Mutating a nanobody against a bacterial SUI1 domain protein

The starting design was a nanobody that sat with all three of its binding loops, the CDRs, against a helix of its target, a bacterial SUI1 domain-containing protein. Every structure and every effect on binding described here was computed rather than measured. Residues are numbered sequentially along each chain, not by an antibody scheme.

The target sequence was: MKKNKNKQDGIVYSTSNTFSTKNKESEIERETLLPEKQNLRVFIEKNHRGGKTVTLVKGFMGKENDLELLGKELKVKCGTGGSVKNGEIIIQGDVRNKVLEYLIKKGYKAK

The starting nanobody was: QVQLVESGGGSAQPGGSLRLSCAVSGSTKLIISLGWFRQAPGKQRELVARIIRLGISPNYADSVKGRFTISRDNGWNTVYLQSNSLKPEDSAVYYCNVKKFPDDSDDEVEYWGQGTQVTVSS

The two are predicted to dock like this:
Amino acid sequence: MKKNKNKQDGIVYSTSNTFSTKNKESEIERETLLPEKQNLRVFIEKNHRGGKTVTLVKGFMGKENDLELLGKELKVKCGTGGSVKNGEIIIQGDVRNKVLEYLIKKGYKAK
Amino acid sequence: QVQLVESGGGSAQPGGSLRLSCAVSGSTKLIISLGWFRQAPGKQRELVARIIRLGISPNYADSVKGRFTISRDNGWNTVYLQSNSLKPEDSAVYYCNVKKFPDDSDDEVEYWGQGTQVTVSS
Repeated sequence: MKKNKNKQDGIVYSTSNTFSTKNKESEIERETLLPEKQNLRVFIEKNHRGGKTVTLVKGFMGKENDLELLGKELKVKCGTGGSVKNGEIIIQGDVRNKVLEYLIKKGYKAK
Repeated sequence: QVQLVESGGGSAQPGGSLRLSCAVSGSTKLIISLGWFRQAPGKQRELVARIIRLGISPNYADSVKGRFTISRDNGWNTVYLQSNSLKPEDSAVYYCNVKKFPDDSDDEVEYWGQGTQVTVSS
């Protein structure tokens, strides 16, 4: 699901140096930081019902669609299920090492 | 599904420039990469430049480094190739390429445009 707002598709320009009048932060998600500027943290938790282990990736700074893509890539790399909720990636299983390996390979600072 | 439409091809003199554009319509949500490939007669299609959404990028073929610049809009709806210092060996059909995940599949899918001809005089 995604709303095609022409504001996100437009070329960012300053016709009168009044760029602040296009307050993108209040209407549009913040720009995604480059991988080397991200500080990701990867945790193991049991889910709320106490039976299944999940691996959580926290600390991502950027647009929700970018986080969703990262979650999809991690899910595929780890060969398991996963989702994105509340700005965090949730991967089923105890796969912290695989997640860290992938993130570091892609240029992220992760621990 | 996405649809890709290239524009900006044409003829140039050696040392000249062309700016290629590719309009990407459809869902851009799970795009992995946007890029340009080219194919000269009798040759295999080769990567020219690629932007990887989540990773180290852009990537350029050695033959175009320092001369070509790939860029995109914020929404992933347009990718550009600024092609400077053109040489006759840059003559080829240039293709826009998008790689993405479908919403409910783990299998990456590639999409290609129909291509735009670039011809640099010898």

In CDR1, Lys29 lay against target Asn65 and formed a salt bridge with target Glu68, which binder Leu30 also touched. In CDR2, Arg53 paired with target Asp66, while Leu54 rested on the target's Asp66, Leu69 and Leu70. In CDR3, Phe101 covered target Leu69, Lys72 and Val76, the backbone of Ser105 hydrogen-bonded to that same lysine, and Asp106 paired with target Lys72 and Lys75. This was the first working design, the best so far, against which new mutations were compared.

Trial 1 combined K29Y and L54Q, and predicted affinity decreased sharply. The variant could not be placed reliably, so its contacts were unknown. Tyrosine lacked the charge that had paired with target Glu68, and glutamine put a polar amide where leucine had met two target leucines. Either could have been responsible.

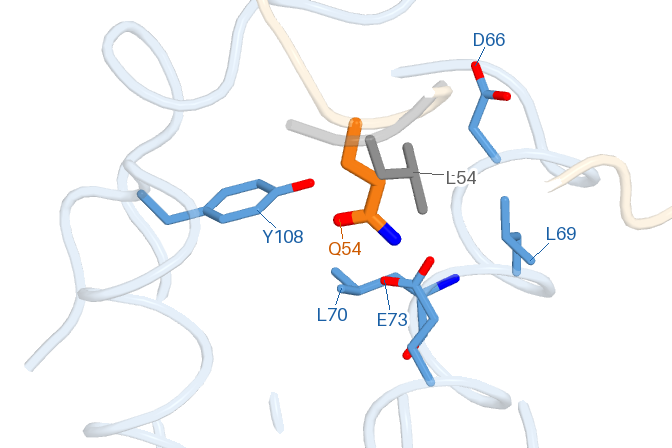
L54Q is overlaid on the earlier pose near target Asp66, Leu69 and Leu70, with the old side chain gray, the new one orange and target residues blue. Only one of the repeated predictions is pictured each time, with dashes for its possible hydrogen bonds; the discussion ignores those that don't recur across predictions.

Trial 2 made F101P and P102M in CDR3, with a large decrease in predicted affinity. No dependable binding arrangement emerged. Binder Pro102 had only grazed target Lys72, whereas Phe101 had lain across the helix. Losing that ring was a plausible cause, though moving a proline could also have reshaped the loop.

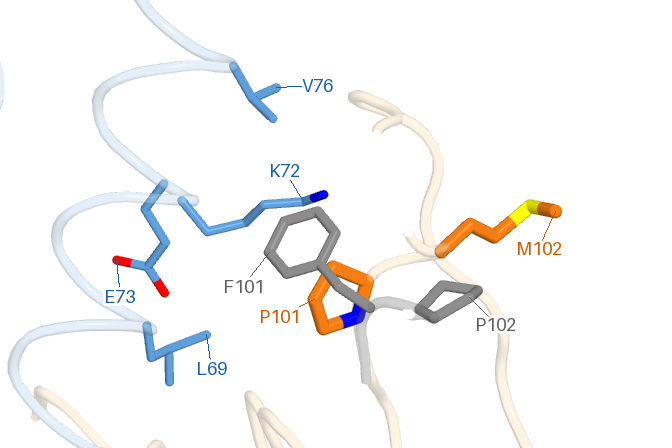
F101P and P102M are superimposed on the earlier pose beside target Leu69, Lys72 and Val76.

In trial 3, L54I and F101A decreased predicted affinity steeply and left the complex uncertain. Both original side chains had touched target Leu69. Isoleucine stayed hydrophobic but branched differently, and alanine kept only a methyl group, so packing may have suffered at either site.

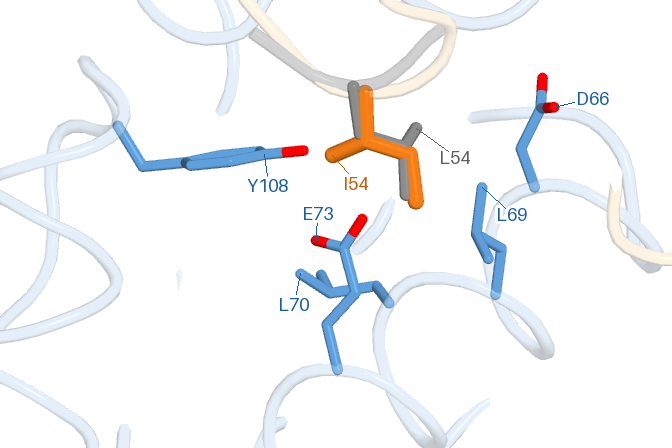
L54I is shown on the earlier pose with target Asp66, Leu69 and Leu70.

Trial 4 paired T28I with I52E, and predicted affinity increased. Binder position 28 made no lasting contact before or after. Ile52 in CDR2 had made none either, but glutamate there formed a salt bridge with target Lys106. Elsewhere, binder Leu30 gained contact with target Lys72, and binder Asp106 stopped touching target Val76. The new charge pair was the likeliest explanation, although it was not tested alone. Both mutations entered the working design.

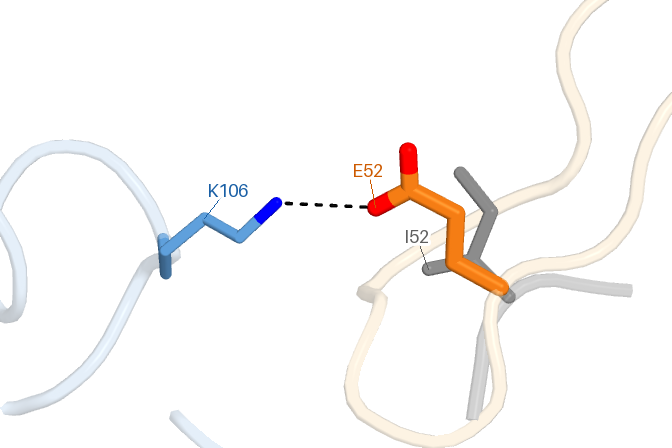
I52E is shown with target Lys106.

Trial 5 introduced F101L and S105P. Predicted affinity decreased greatly, and no trustworthy placement was found. Leucine offered less surface than the phenylalanine, which in the working design also touched target Glu73. Proline may additionally have constrained the backbone through which binder Ser105 had bonded to target Lys72.

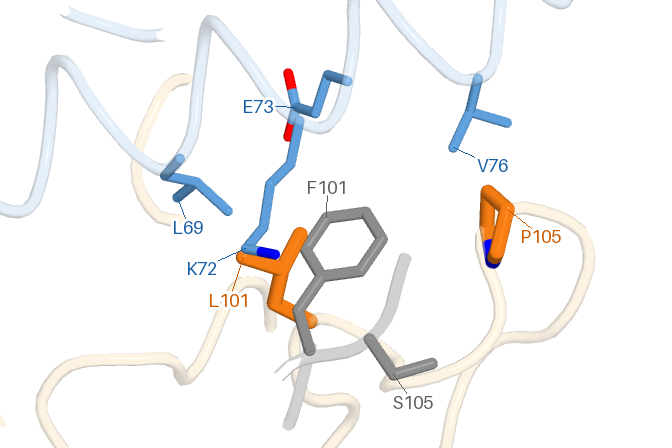
F101L and S105P are laid onto the earlier pose near target Leu69, Lys72, Glu73 and Val76.

With G55Y and S105Y in trial 6, predicted affinity decreased. Gly55 in CDR2 had only brushed target Pro35, while tyrosine there hydrogen-bonded to the backbone of target Lys105 and leaned on target Lys106. Binder Tyr105 kept the backbone bond to target Lys72. These contacts did not explain the decrease, a reminder that adding interactions need not improve a design.

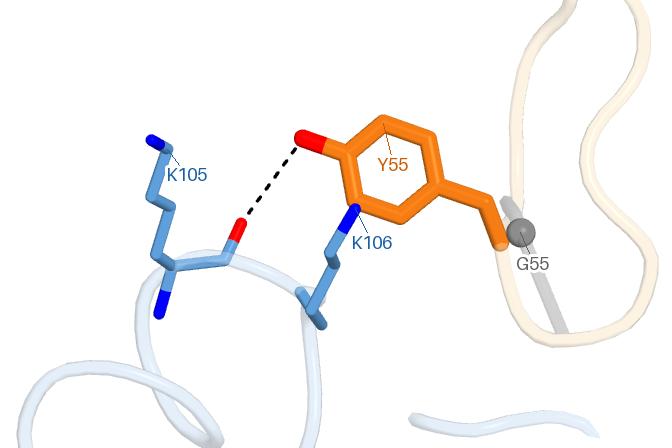
G55Y appears beside target Lys105 and Lys106.

Trial 7 tested L54K and F101R, which brought a large decrease in predicted affinity and no reliable complex. Two hydrophobic side chains around target Leu69 had become positively charged. Although target Asp66 and Glu73 were nearby, the cost of burying those charges probably outweighed any attraction.

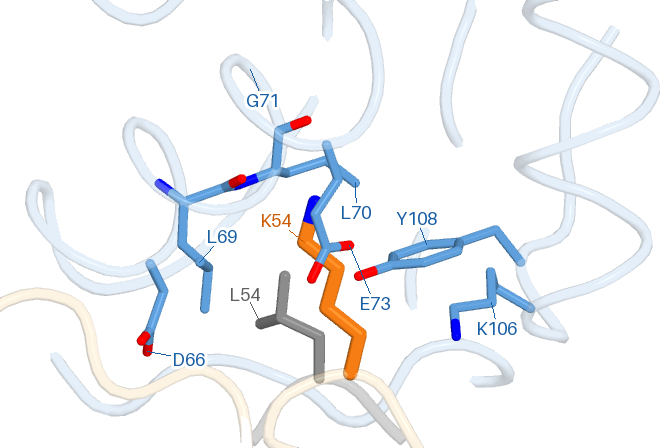
L54K is overlaid on the earlier pose among target Asp66, Leu69, Leu70 and Glu73.

Trial 8 made the single CDR1 mutation L30F, and predicted affinity increased. Leucine had contacted target Glu68, Leu69 and Lys72; phenylalanine kept these and also reached Asn65. The broader ring apparently covered more of the helix, where even charged residues offer nonpolar stretches of side chain. Phe30 was carried forward.

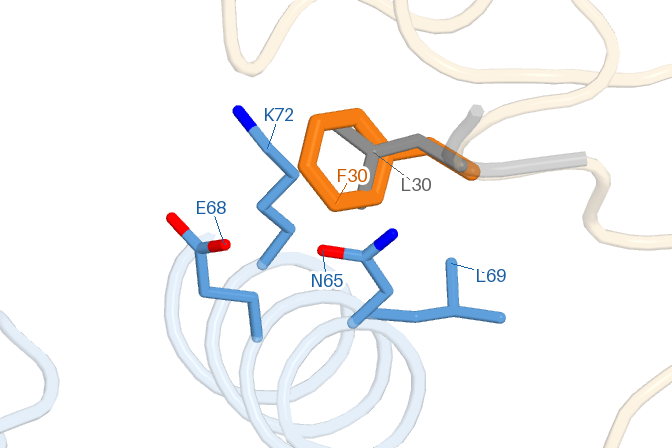
L30F is shown against target Asn65, Glu68, Leu69 and Lys72.

In trial 9, R53S and F101L decreased predicted affinity sharply. The model gave no clear picture of the new contacts. Serine could not reproduce arginine's salt bridge to target Asp66, and both mutations shrank side chains that had rested on target Leu69, so both could have contributed.

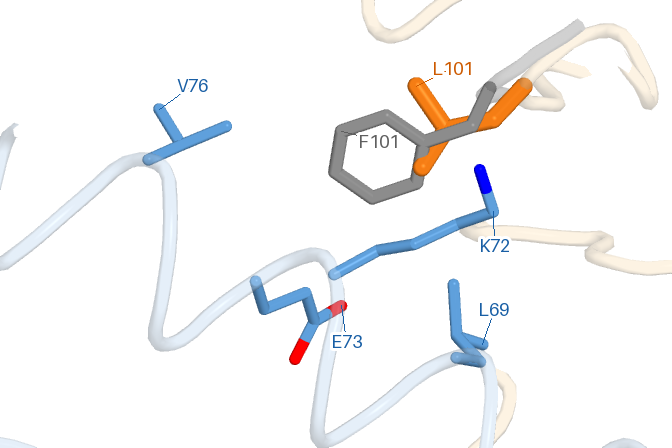
F101L is shown with target Leu69, Lys72, Glu73 and Val76.

Trial 10 joined F30W to F101L, and the decrease in predicted affinity was large, with the nanobody's position uncertain. Tryptophan may have been too bulky for the site between target Asn65 and Lys72. However, F101L had already featured in other steep losses, so tryptophan could not be judged separately.

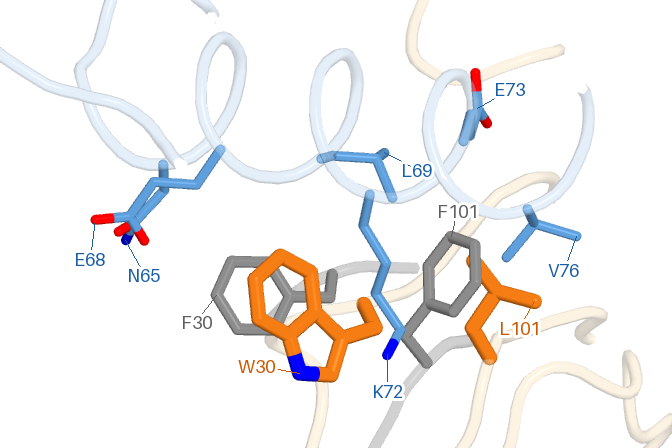
F30W and F101L appear along target Asn65, Glu68, Leu69, Lys72, Glu73 and Val76.

After I32V and F101A in trial 11, predicted affinity decreased greatly, and no convincing complex formed. Ile32 in CDR1 had made only glancing contact with target Leu69 and Glu73. Trimming it seemed a less likely cause than removing the whole ring of binder Phe101.

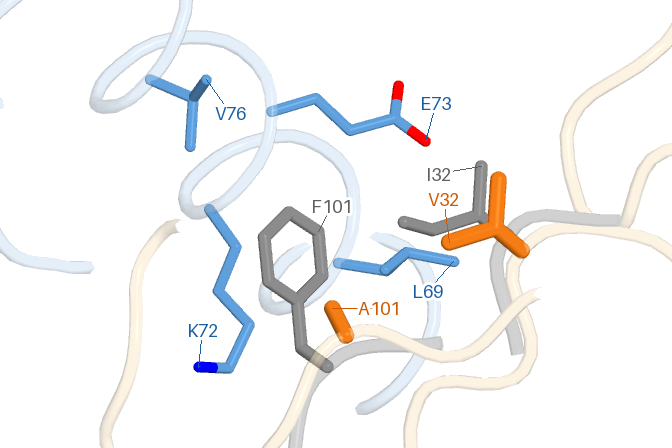
F101A and I32V are shown near target Leu69, Lys72, Glu73 and Val76.

Trial 12, P102Y, left predicted affinity essentially unchanged. Tyrosine, like proline, merely skimmed target Lys72, suggesting that this CDR3 side chain mattered little to the interface. The working design kept its proline.

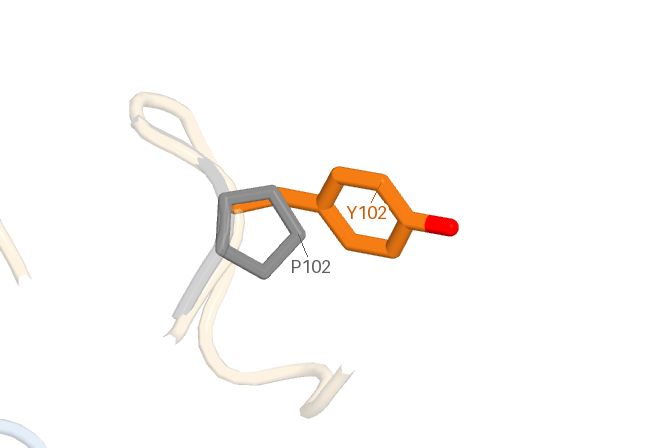
P102Y is shown with no target residue close enough to draw.

Trial 13 made L54F alone, and predicted affinity decreased sharply. The ring retained leucine's contacts with target Asp66, Leu69 and Leu70 and added Glu73, but binder Ile56 lost its packing against target Pro35. The larger side chain may have displaced CDR2. Unlike binder position 30, this site seemed to suit leucine's size and shape better.

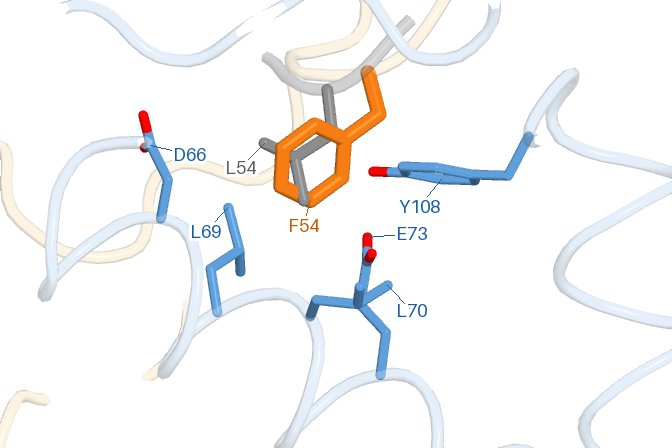
L54F appears among target Asp66, Leu69, Leu70, Glu73 and Tyr108.

Trial 14 combined G55D with F101Q. A steep decrease in predicted affinity followed, without a dependable placement. Glutamine was presumably a poor substitute for a ring lying on target Leu69 and Val76. Aspartate also added charge and restricted the backbone where glycine had lightly touched target Leu34 and Pro35.

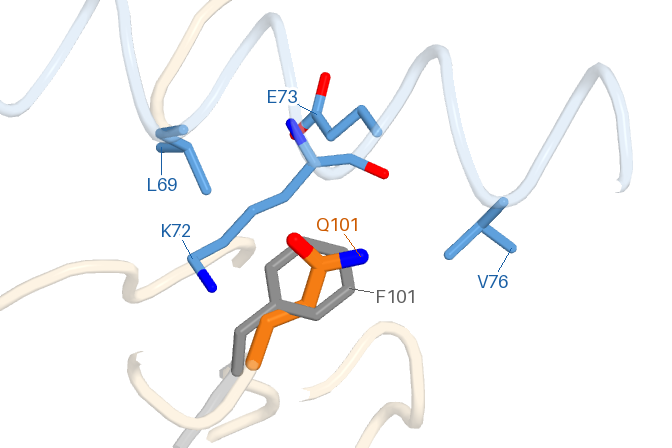
F101Q is superimposed on the earlier pose beside target Leu69, Lys72, Glu73 and Val76.

With D103N in trial 15, predicted affinity stayed about the same. The CDR3 aspartate had scarcely reached target Lys72, and asparagine did likewise, so removing the charge broke no salt bridge with the target. The mutation was not kept.

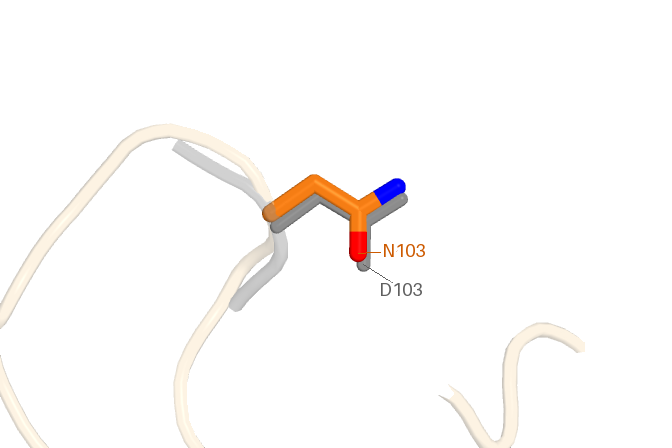
D103N is shown without target residues, none being near enough.

Trial 16 introduced E52I and K99Q, and predicted affinity decreased greatly, leaving the binding arrangement in doubt. Restoring isoleucine removed the charge that had paired with target Lys106. Yet the starting design had docked with isoleucine there, so replacing Lys99 in CDR3 may have mattered too, despite its lack of persistent target contact.

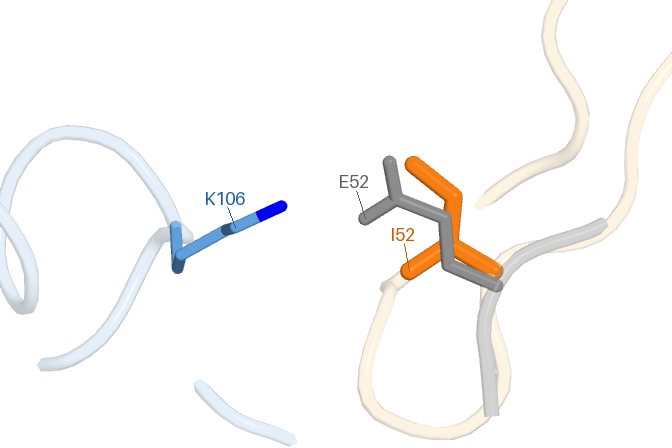
E52I is laid onto the earlier pose next to target Lys106.

In trial 17, I31L and I56G increased predicted affinity. Position 31 in CDR1 only grazed target Leu69 with either side chain. Ile56 in CDR2 had rested on target Pro35 and Gly107, whereas glycine just brushed Pro35, and binder Arg53 now lay near the similarly charged target Lys63. These contacts did not account for the gain, though glycine may have let the loop relax. Both mutations joined the working design.

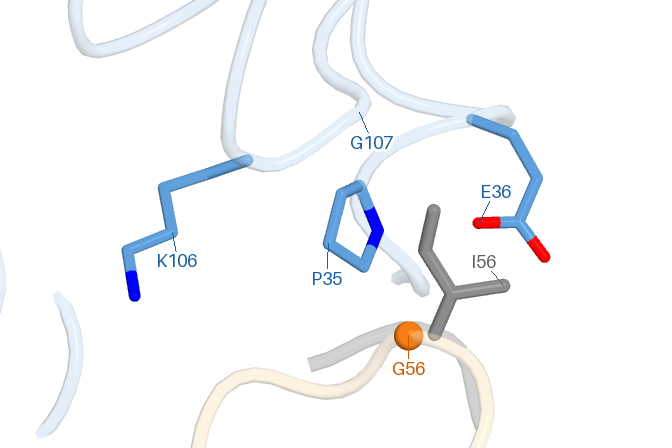
I56G is shown near target Pro35, Glu36, Lys106 and Gly107.

Trial 18 paired F101Y with S105I and gave a large decrease in predicted affinity. Tyrosine touched the same target residues as phenylalanine, but isoleucine lost serine's backbone hydrogen bond to target Lys72. Binder Glu52 also lost its bridge to target Lys106, and binder Arg53 moved away from target Lys63. Such distant changes suggested that the added hydroxyl, the branched isoleucine or both had shifted the nanobody.

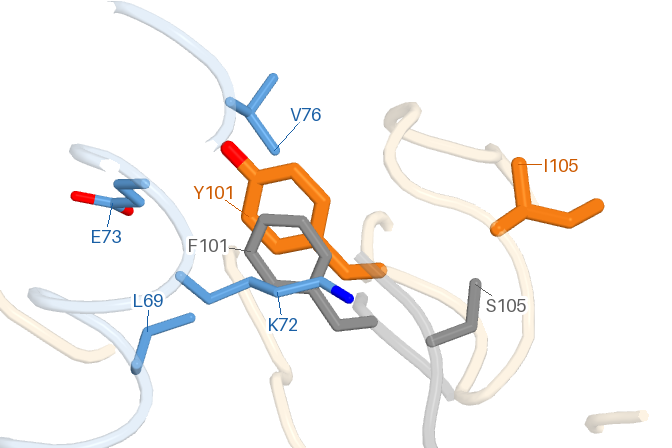
F101Y and S105I appear with target Leu69, Lys72, Glu73 and Val76.

The best design overall came from trial 17 and carried T28I, L30F, I31L, I52E and I56G. Its predicted affinity was far higher than at the start, and its interface was modelled with confidence.

Its sequence was: QVQLVESGGGSAQPGGSLRLSCAVSGSIKFLISLGWFRQAPGKQRELVARIERLGGSPNYADSVKGRFTISRDNGWNTVYLQSNSLKPEDSAVYYCNVKKFPDDSDDEVEYWGQGTQVTVSS

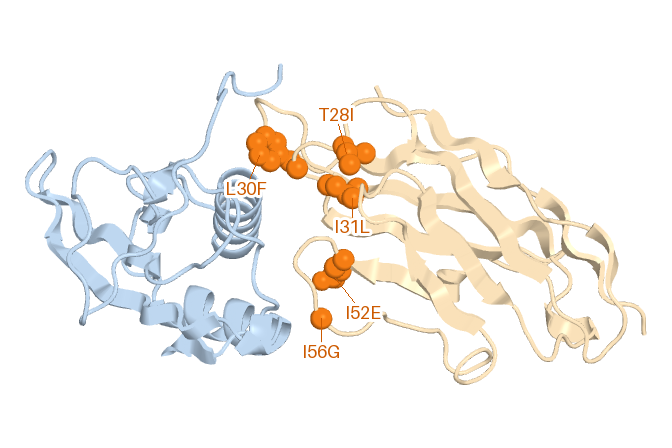
The whole final complex is shown with the target pale blue, the binder pale orange and side chains that differ from the start as orange spheres.

Taken together, the predictions favored hydrophobic cover around target Leu69 from all three loops: phenylalanine at binder position 30, leucine at 54 and phenylalanine at 101. Single mutations supported the first two. Phe101 was never changed alone, but every variant lacking it fared far worse.

Around that core, they favored complementary charges, with binder Glu52 facing target Lys106, binder Arg53 facing target Asp66, and binder Asp106 facing target Lys72 and Lys75, alongside the backbone hydrogen bond from binder Ser105. Binder positions 102 and 103 tolerated the mutations tried there singly, and position 56 needed no large side chain. The predictions argued against enlarging Leu54 and, less directly, against replacing Phe101, putting polar or charged groups in the core, giving up those salt bridges, or placing bulky or rigid residues at binder position 105.